The target is a bacterial Ig-like domain-containing protein.

Target sequence: MSTGEGSRDIRLTVDPESPSAGDPVVLVLTNHSNGPVGYNLCTSELERRADGAWRPVPSDRMCTMELRMLEPGAEARFDLALDPGMASGEYRYSTRIEVAGEASTVVSDAFNVG

Starting antibody Fv, with heavy (HC) and light (LC) chains each numbered sequentially: VH: QVQLQQSGPELVRPGASVKMSCKASGYTSTDPWIHWVKQRPGQALEWIGMIDLDSGDTTLNQKFRGKATLNVDKSSNTAYMQLSSLTSEDSAVYYCARIYGKTIYWGQGTTLTVSS VL: DIQMTQSPASLSASVGETVTITCRASENIRRYLTWYQQKQGKSPQLLVYNALFLGEGVPSRFSGSGSGTQFSLKINSLQPEDFGGYFCQHQGFGTQTFGGGTKLEVK

This is the structural model for those sequences.
């Protein structure tokens, strides 16, 4: 059975929704669930659609790997910039979360560059 | 320039406690975390944990629970580590380290000798 | 905890040779692998972060590769100052475990 309604309780979005190469973007993680969510948005990965799959784009961003807690009803924000030289294509961000000690991945809606 | 200055060498007896320090200078508002690392002579490095200089929030390697306690003095930009119930296994050089930009700064190390 | 298996533990080579040191993680650590150089009696110094990227001021004869569970540090055309200790570290979530180290000695 689908878990789609539960999966929308914790949501990753990219602002603006249709950025251009080189643009500043903000990742926004929103917790509409009933419990705290572990996260660290610095560790989010940009992925590119290629050959029917999502492939990580290498990143030189160095992160401190602390687990932060996002309380019910709260949001977290993280500023990034897209690489000015990035290839045209379909992209998304993914981020690792923890709920009740169990890790999983939340992805943003895809957006096109280019 | 960002620097991490650690306290001097310690010679202590088994069963005692010791407190060592790591003072950050050249601090900016970027990454506030200080990491602590242990290295016994001729052995690999061990990550002890990390502490946020601003909030005092900590993450500790489970192996060091009950052994190491991390604290900060925000006004002096100094991280502290206390090691308790010392044994000869605690004899090591202890480093602090900090991410800044795209590099990692390391303190010079504090040598702890536990000897009867 | 994630185990980091570094090999070889020791390695002898001559100036001008190319060497490779490896690290294997017990589970997928994505890109979160750091390489350090450590001279006797000194603090570690960053060589490579996020598996692939050279630290500031690190000579281009060093290169990192890998992702997931398998990682390598390559040193092209060894120089006299390259002899010493080398360590990898998992720098992701959880305990940030180091590899056991490699001692690189002049042949």
């Amino acid at each position: 059975m689908s878990t789609g309604e539960g999966s929308r309780d914790i949501r990753l979005t990219v602002d603006p929704e249709s950025p251009s190469a080189g643009d500043p973007v903000v990742l926004v993680l929103t917790n509409h669930s009933n419990g705290p969510v572990g996260y660290n948005l610095c560790t989010s990965e940009l992925e590119r659609r290629a050959d029917g799959a999502w492939r990580p784009v290498p990143s030189d961003r160095m992160c401190t790997m602390e687990l932060r807690m996002l309380e019910p009803g709260a949001e977290a924000r993280f500023d990034l910039a897209l690489d000015p030289g990035m290839a045209s294509g379909e992209y998304r961000y993914s981020t690792r979360i923890e709920v009740a000690g169990e890790a999983s991945t939340v992805v943003s809606d895809a957006f096109n560059v280019g | 320039q960002v620097q991490l200055q650690q306290s001097g060498p310690e010679l202590v007896r088994p069963g005692a406690s010791v407190k060592m320090s790591c003072k950050a200078s050249g601090y900016t508002s970027t990454d506030p975390w200080i990491h602590w690392v242990k290295q016994r002579p001729g052995q690999a490095l061990e990550w002890i944990g990390m502490i946020d200089l601003d909030s005092g929030d900590t993450t500790l390697n489970q192996k060091f629970r009950g052994k190491a306690t991390l604290n900060v003095d925000k006004s002096s930009n100094t991280a502290y580590m206390q090691l308790s119930s010392l044994t000869s296994e605690d004899s090591a050089v202890y480093y602090c380290a900090r991410i800044y930009g795209k590099t990692i700064y390391w303190g010079q190390g504090t040598t702890l000798t536990v000897s009867s | 905890d994630i185990q980091m298996t570094q090999s070889p533990a020791s390695l002898s080579a001559s100036v001008g040779e190319t060497v490779t040191i490896t690290c294997r993680a017990s589970e997928n650590i994505r890109r979160y692998l750091t390489w350090y150089q450590q001279k006797q009696g000194k603090s570690p110094q960053l060589l490579v972060y996020n598996a692939l990227f050279l630290g500031e001021g690190v000579p281009s004869r060093f290169s990192g590769s890998g992702s997931g569970t398998q990682f390598s540090l390559k040193i092209n055309s060894l120089q006299p100052e390259d002899f010493g200790g080398y360590f990898c570290q998992h720098q992701g979530f959880g305990t940030q475990t180091f590899g056991g180290g490699t001692k690189l000695e002049v042949k």

All structures and binding outcomes here are computed, and none has been measured in the lab.

## Variant 1: LC 52

Where does the LC Leu52→Phe variant land relative to the starting design?

Prediction: Below it.

In CDR-L2, the leucine just grazes target Pro58. Aromatic rings often sit well against proline, but this phenylalanine finds no lasting contact with the target. Its bulk may be a poor fit for this edge of the interface, and leucine stays.

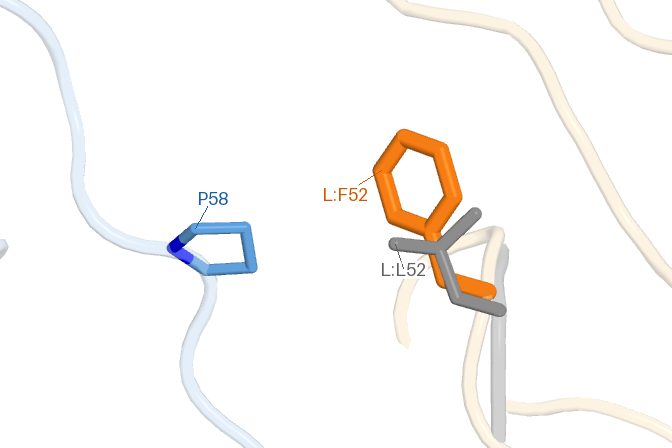
LC Leu52→Phe near target Pro58, with the old side chain in gray, the new one in orange and the target in blue. Only one of the repeated predictions is pictured each time, with dashes for its possible hydrogen bonds; the discussion ignores those that don't recur across predictions.

## Variant 2: HC 33

Does HC Trp33→Arg disrupt the binder's association with the target?

Prediction: Yes, severely.

This CDR-H1 tryptophan rests against target Thr64 and Glu66. Arginine still touches both, adding a hydrogen bond to Thr64 and a salt bridge to Glu66. However, it also brings positive charge close to target Arg68, and LC Phe93 loses contact with target Thr43. Repulsion and the loss of a broad aromatic face probably outweigh the new bonds. Tryptophan stays.

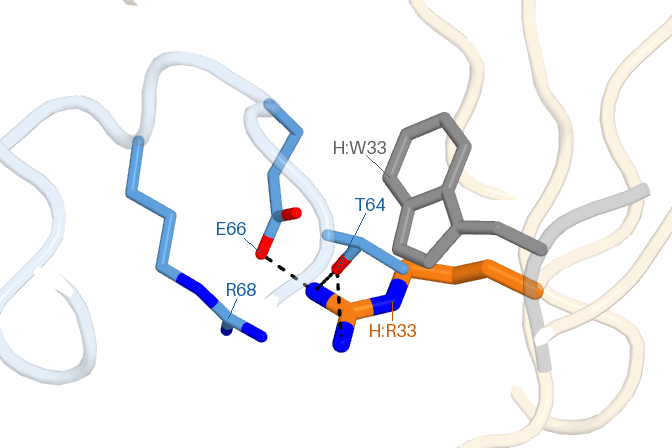
HC Trp33→Arg with target Thr64, Glu66 and Arg68.

## Variant 3: LC 91

Does LC Gln91→Asp weaken or strengthen the binder's grip?

Prediction: It weakens it.

The glutamine, in CDR-L3, only brushes target Met65. Aspartate makes fuller contact with it, while LC Phe93 comes away from target Thr43. Pressing a charged group against a greasy methionine likely costs more in lost hydration than the contact repays, and the edit is dropped.

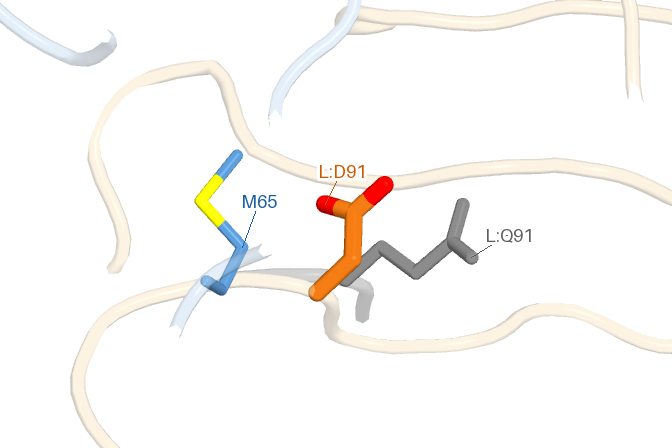
LC Gln91→Asp beside target Met65.

## Variant 4: HC 103

Is there any binding benefit from HC Thr103→Ser?

Prediction: No benefit, no harm.

Threonine and serine both make only glancing contact with target Met62 from this CDR-H3 position. The methyl group that distinguishes them seems to contribute little, and the starting design remains the best design so far.

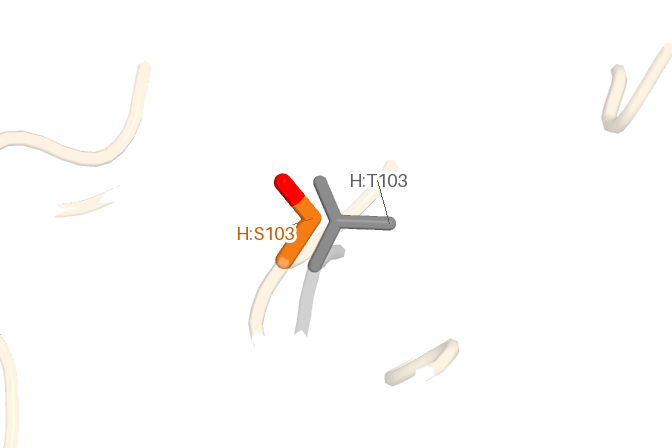
HC Thr103→Ser, with no target residue close enough to draw.

## Variant 5: HC 52

Where does HC Asp52→Asn land relative to the best design so far?

Prediction: On par.

This CDR-H2 edit removes a negative charge while preserving the side chain's shape. Neither residue holds a steady contact with the target, which probably explains the indifference. The edit is not carried forward.

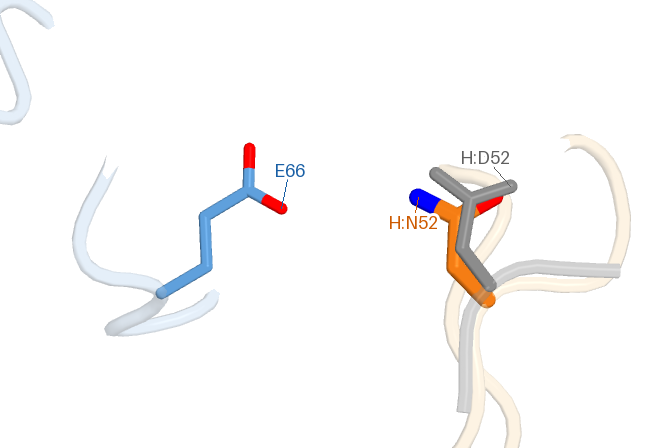
HC Asp52→Asn, shown with target Glu66.

## Variant 6: LC 96

Does LC Gln96→Phe disrupt association with the target?

Prediction: Yes, association suffers.

In CDR-L3, phenylalanine packs against target Met65, which glutamine hardly reaches. But nearby LC Phe93 changes partners: it stops packing against target Thr43 and Met65, picks up Tyr39 and Glu98, and forms a backbone hydrogen bond with Met65. The new ring may be crowding its neighbor out of a better arrangement. Glutamine stays.

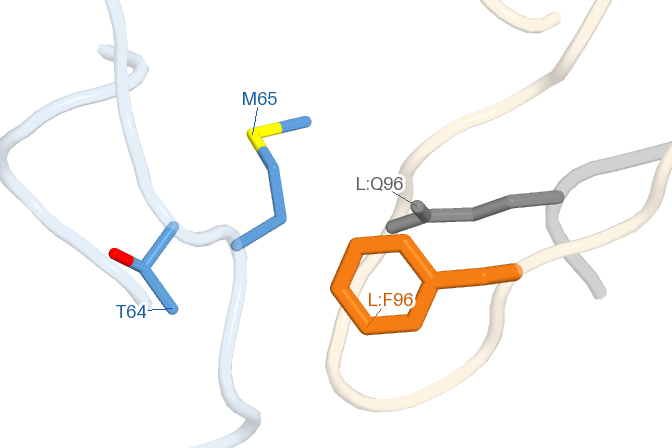
LC Gln96→Phe with target Thr64 and Met65.

## Variant 7: LC 32

Does LC Tyr32→Phe loosen or tighten the binder's hold?

Prediction: It tightens it.

This CDR-L1 tyrosine hydrogen-bonds to the backbone of target Thr43 and leans on Met65. Phenylalanine gives up that bond and packs against both residues, while LC Phe93 gains contact with target Tyr39. A hydroxyl must shed water to enter an interface, and here its hydrogen bond may not cover the cost. This variant becomes the best design so far.

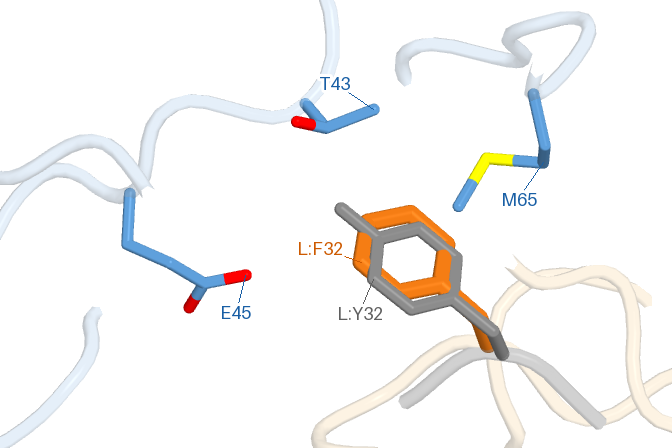
LC Tyr32→Phe with target Thr43, Glu45 and Met65.

## Variant 8: HC 103 and LC 91

Any binding benefit from HC Thr103→Asn/LC Gln91→Met?

Prediction: Yes, a benefit.

In CDR-H3, asparagine skims target Met62 much as threonine does. In CDR-L3, methionine keeps glutamine's light touch on target Met65 and also brushes Cys63. A flexible, nonpolar side chain plausibly suits these sulfur-containing neighbors, which would fit aspartate's poor showing at LC 91. Still, the contact changes are small and neither edit is tested alone, so the credit belongs to the pair. Both are carried forward.

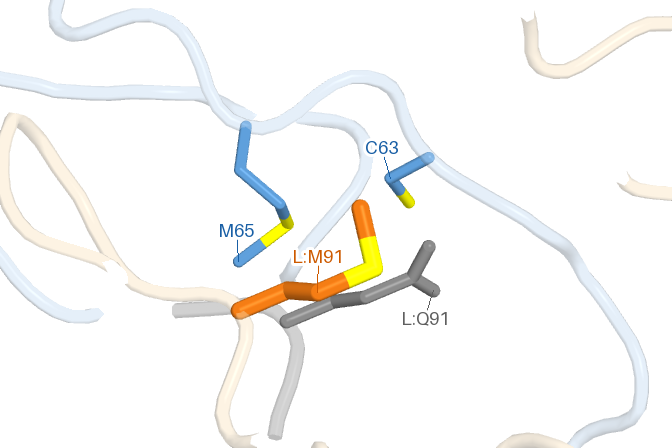
LC Gln91→Met with target Cys63 and Met65.

## Variant 9: HC 101

How does HC Gly101→Lys compare with the best design so far?

Prediction: About level.

The CDR-H3 glycine lies at the fringe of target Met62, and lysine finds no consistent partner on the target. A long, charged side chain is apparently tolerated here without adding anything, perhaps because it remains in water. Glycine is retained.

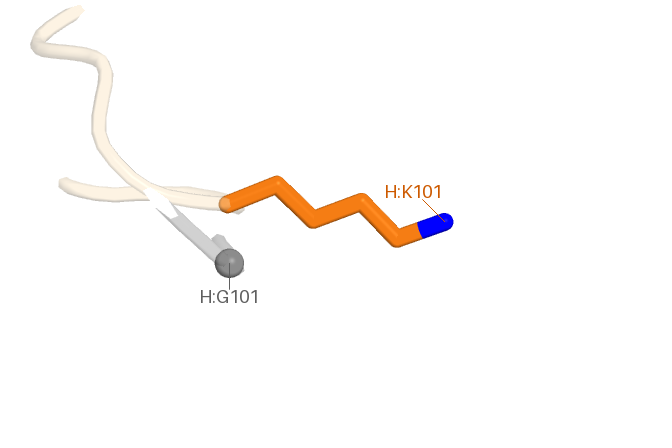
HC Gly101→Lys, with no target residue near enough to show.

## Variant 10: LC 49

Does LC Tyr49→Glu disrupt the binder's association with the target?

Prediction: Yes, drastically.

Although it is a framework residue, this tyrosine lies against target Asp60 and Met62. With glutamate, the modelled complex is too uncertain for its contacts to be read. A reasonable guess is that removing the ring and introducing negative charge near Asp60 both hurt. Tyrosine stays.

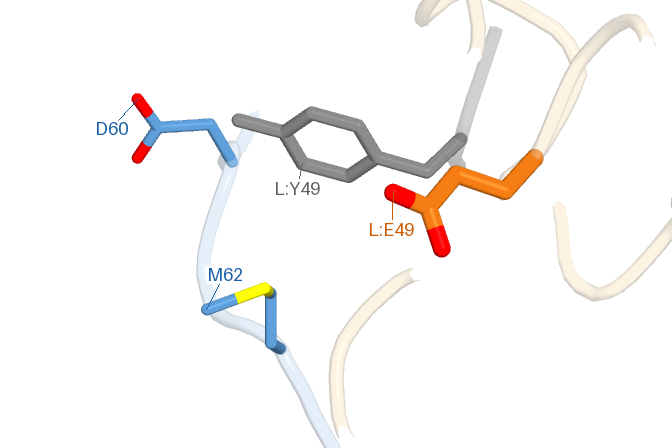
LC Tyr49→Glu with target Asp60 and Met62.

## Variant 11: LC 52

In the updated design, does LC Leu52→Phe weaken or strengthen the grip?

Prediction: It weakens it.

By now the CDR-L2 leucine sits against target Pro58, and phenylalanine does the same, so the contacts do not explain the difference. The preference for leucine nevertheless holds in both backgrounds, and it is kept.

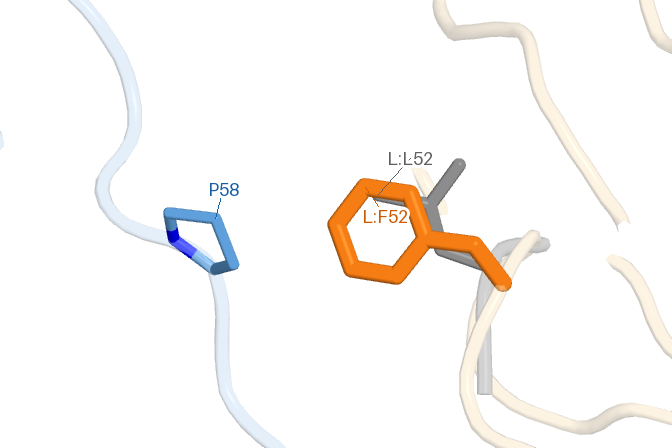
LC Leu52→Phe beside target Pro58.

## Variant 12: LC 32

Is anything gained from LC Phe32→Tyr?

Prediction: No, it is a liability.

Restoring the hydroxyl in CDR-L1 restores the hydrogen bond to the backbone of target Thr43, and the ring still packs against Thr43 and Met65. With the packing partners unchanged, suspicion falls on the hydroxyl itself. Phenylalanine stays.

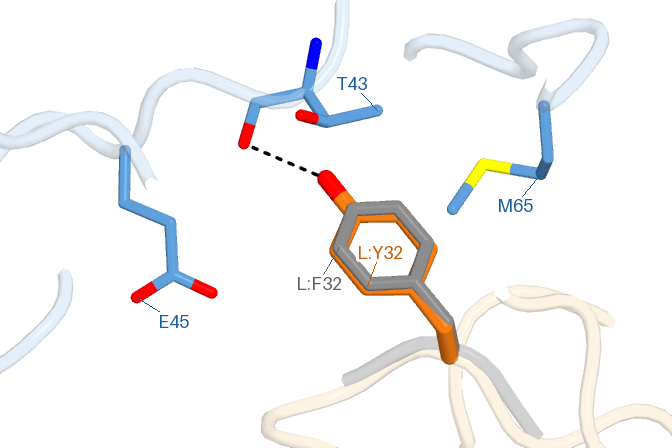
LC Phe32→Tyr with target Thr43, Glu45 and Met65.

## Variant 13: LC 93

Where does LC Phe93→Leu land relative to the best design so far?

Prediction: Above it.

This CDR-L3 phenylalanine spreads across target Tyr39, Asn40, Thr43, Met65, Leu67 and Arg96. Leucine keeps only Asn40, Met65 and Leu67, but neighboring LC Gly94 gains a backbone-to-backbone hydrogen bond with Met65. The smaller side chain may let the loop settle more snugly, trading reach for fit. The edit is carried forward.

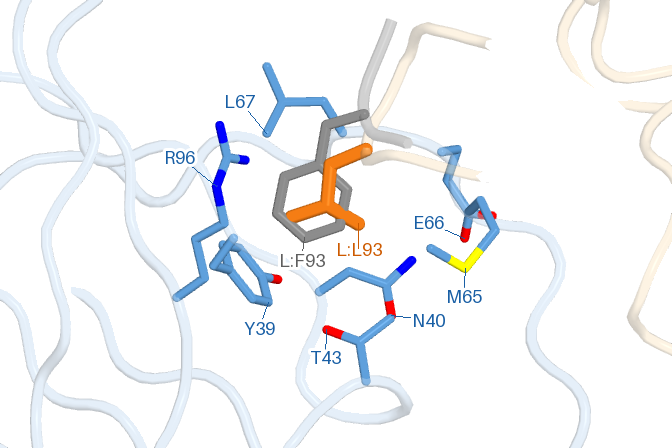
LC Phe93→Leu among target Tyr39, Asn40, Thr43, Met65, Leu67 and Arg96.

## Variant 14: LC 30 and LC 53

Does LC Arg30→Gly/Phe53→His disrupt association?

Prediction: Yes, by a wide margin.

In CDR-L1, arginine rests against target Glu45, whereas glycine scarcely reaches Glu45 or Arg96. In CDR-L2, histidine keeps phenylalanine's contacts with target Ser59 and Asp60 and adds a hydrogen bond to the Ser59 backbone, but loses Pro58. Lost packing at either site, or less positive charge near Glu45, could be responsible. The effects cannot be separated, and both edits are dropped.

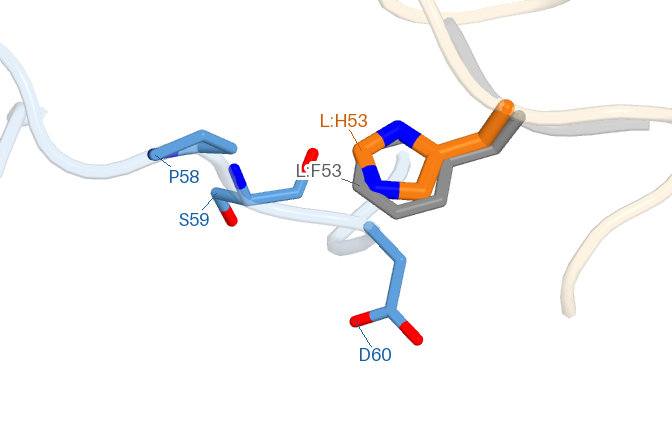
LC Phe53→His with target Pro58, Ser59 and Asp60.

## Variant 15: HC 102 and LC 49

Does HC Lys102→Arg/LC Tyr49→Met weaken or strengthen the binder's grip?

Prediction: It weakens it.

In CDR-H3, arginine preserves lysine's salt bridge with target Asp60 and also packs against it. At LC framework position 49, methionine keeps tyrosine's contact with target Met62 but loses Asp60. The missing ring is a plausible cause, given that glutamate also fares poorly there, though the arginine may contribute. Neither edit is kept.

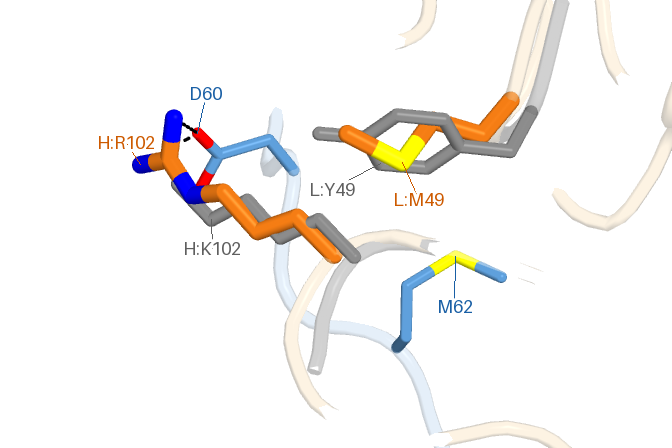
HC Lys102→Arg/LC Tyr49→Met with target Asp60 and Met62.

## Variant 16: LC 32

With LC Leu93 in place, is there any binding benefit from LC Phe32→Tyr?

Prediction: None, it does harm.

The CDR-L1 tyrosine again hydrogen-bonds to the backbone of target Thr43 while keeping the ring's contacts with Thr43 and Met65. Elsewhere, HC Ile99 gains target Cys63, but HC Trp33 loses target Thr64 and LC Arg31 loses target Ser59. Accommodating the hydroxyl may shift how the whole binder sits. Phenylalanine stays.

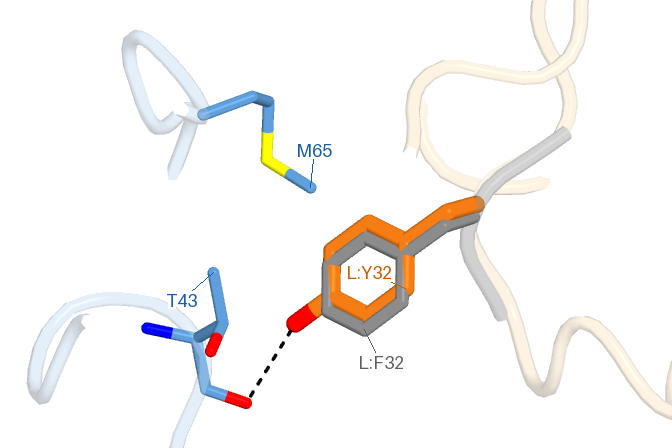
LC Phe32→Tyr with target Thr43 and Met65.

## What the target wants

The best design overall is variant 13, which is predicted to bind far better than the start. It carries HC Thr103→Asn and LC Tyr32→Phe/Gln91→Met/Phe93→Leu.

Final sequence: VH: QVQLQQSGPELVRPGASVKMSCKASGYTSTDPWIHWVKQRPGQALEWIGMIDLDSGDTTLNQKFRGKATLNVDKSSNTAYMQLSSLTSEDSAVYYCARIYGKNIYWGQGTTLTVSS VL: DIQMTQSPASLSASVGETVTITCRASENIRRFLTWYQQKQGKSPQLLVYNALFLGEGVPSRFSGSGSGTQFSLKINSLQPEDFGGYFCQHMGLGTQTFGGGTKLEVK

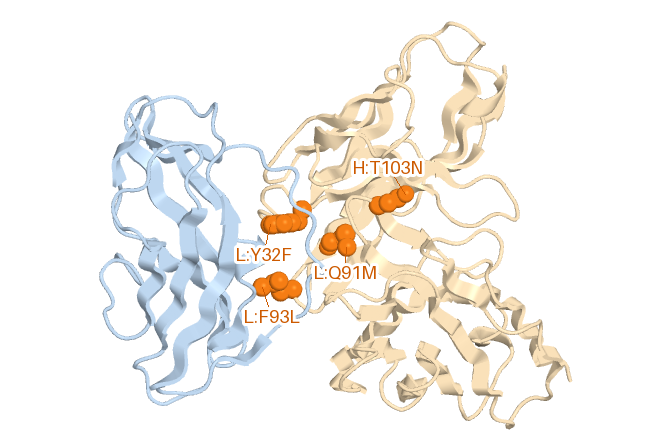
The final complex, with the target in pale blue, the binder in pale orange and the side chains that differ from the start as orange spheres.

The predictions favor a binder that covers the target loop from Pro58 to Leu67, with nonpolar side chains around Met65. That means phenylalanine at LC 32 and leucine at LC 93, beside a backbone hydrogen bond from LC Gly94. LC Met91 also packs against Met65 in the final model, although its benefit is seen only together with HC Asn103.

Along the rest of the loop, they favor keeping aromatic rings: HC Trp33 against target Thr64 and Glu66, and LC Tyr49 against target Asp60 and Met62. Beside target Pro58, leucine is preferred to phenylalanine at LC 52. LC Phe53, also on that proline, and LC Arg30, on target Glu45, look worth keeping, though they are only changed together. The modelled interface also includes salt bridges from HC Lys102 to target Asp60 and from LC Arg31 to target Glu45, with HC Ile99 and Ile104 covering target Met62. None of these is tested in isolation.

The predictions argue against placing like charges near target Arg68 or Asp60, an acid at LC 91, a hydroxyl on the LC 32 ring, or phenylalanine at LC 96. The single edits at HC 52, 101 and 103 make little difference. On this target, well-fitted nonpolar packing is generally expected to matter more than an added side-chain hydrogen bond or salt bridge.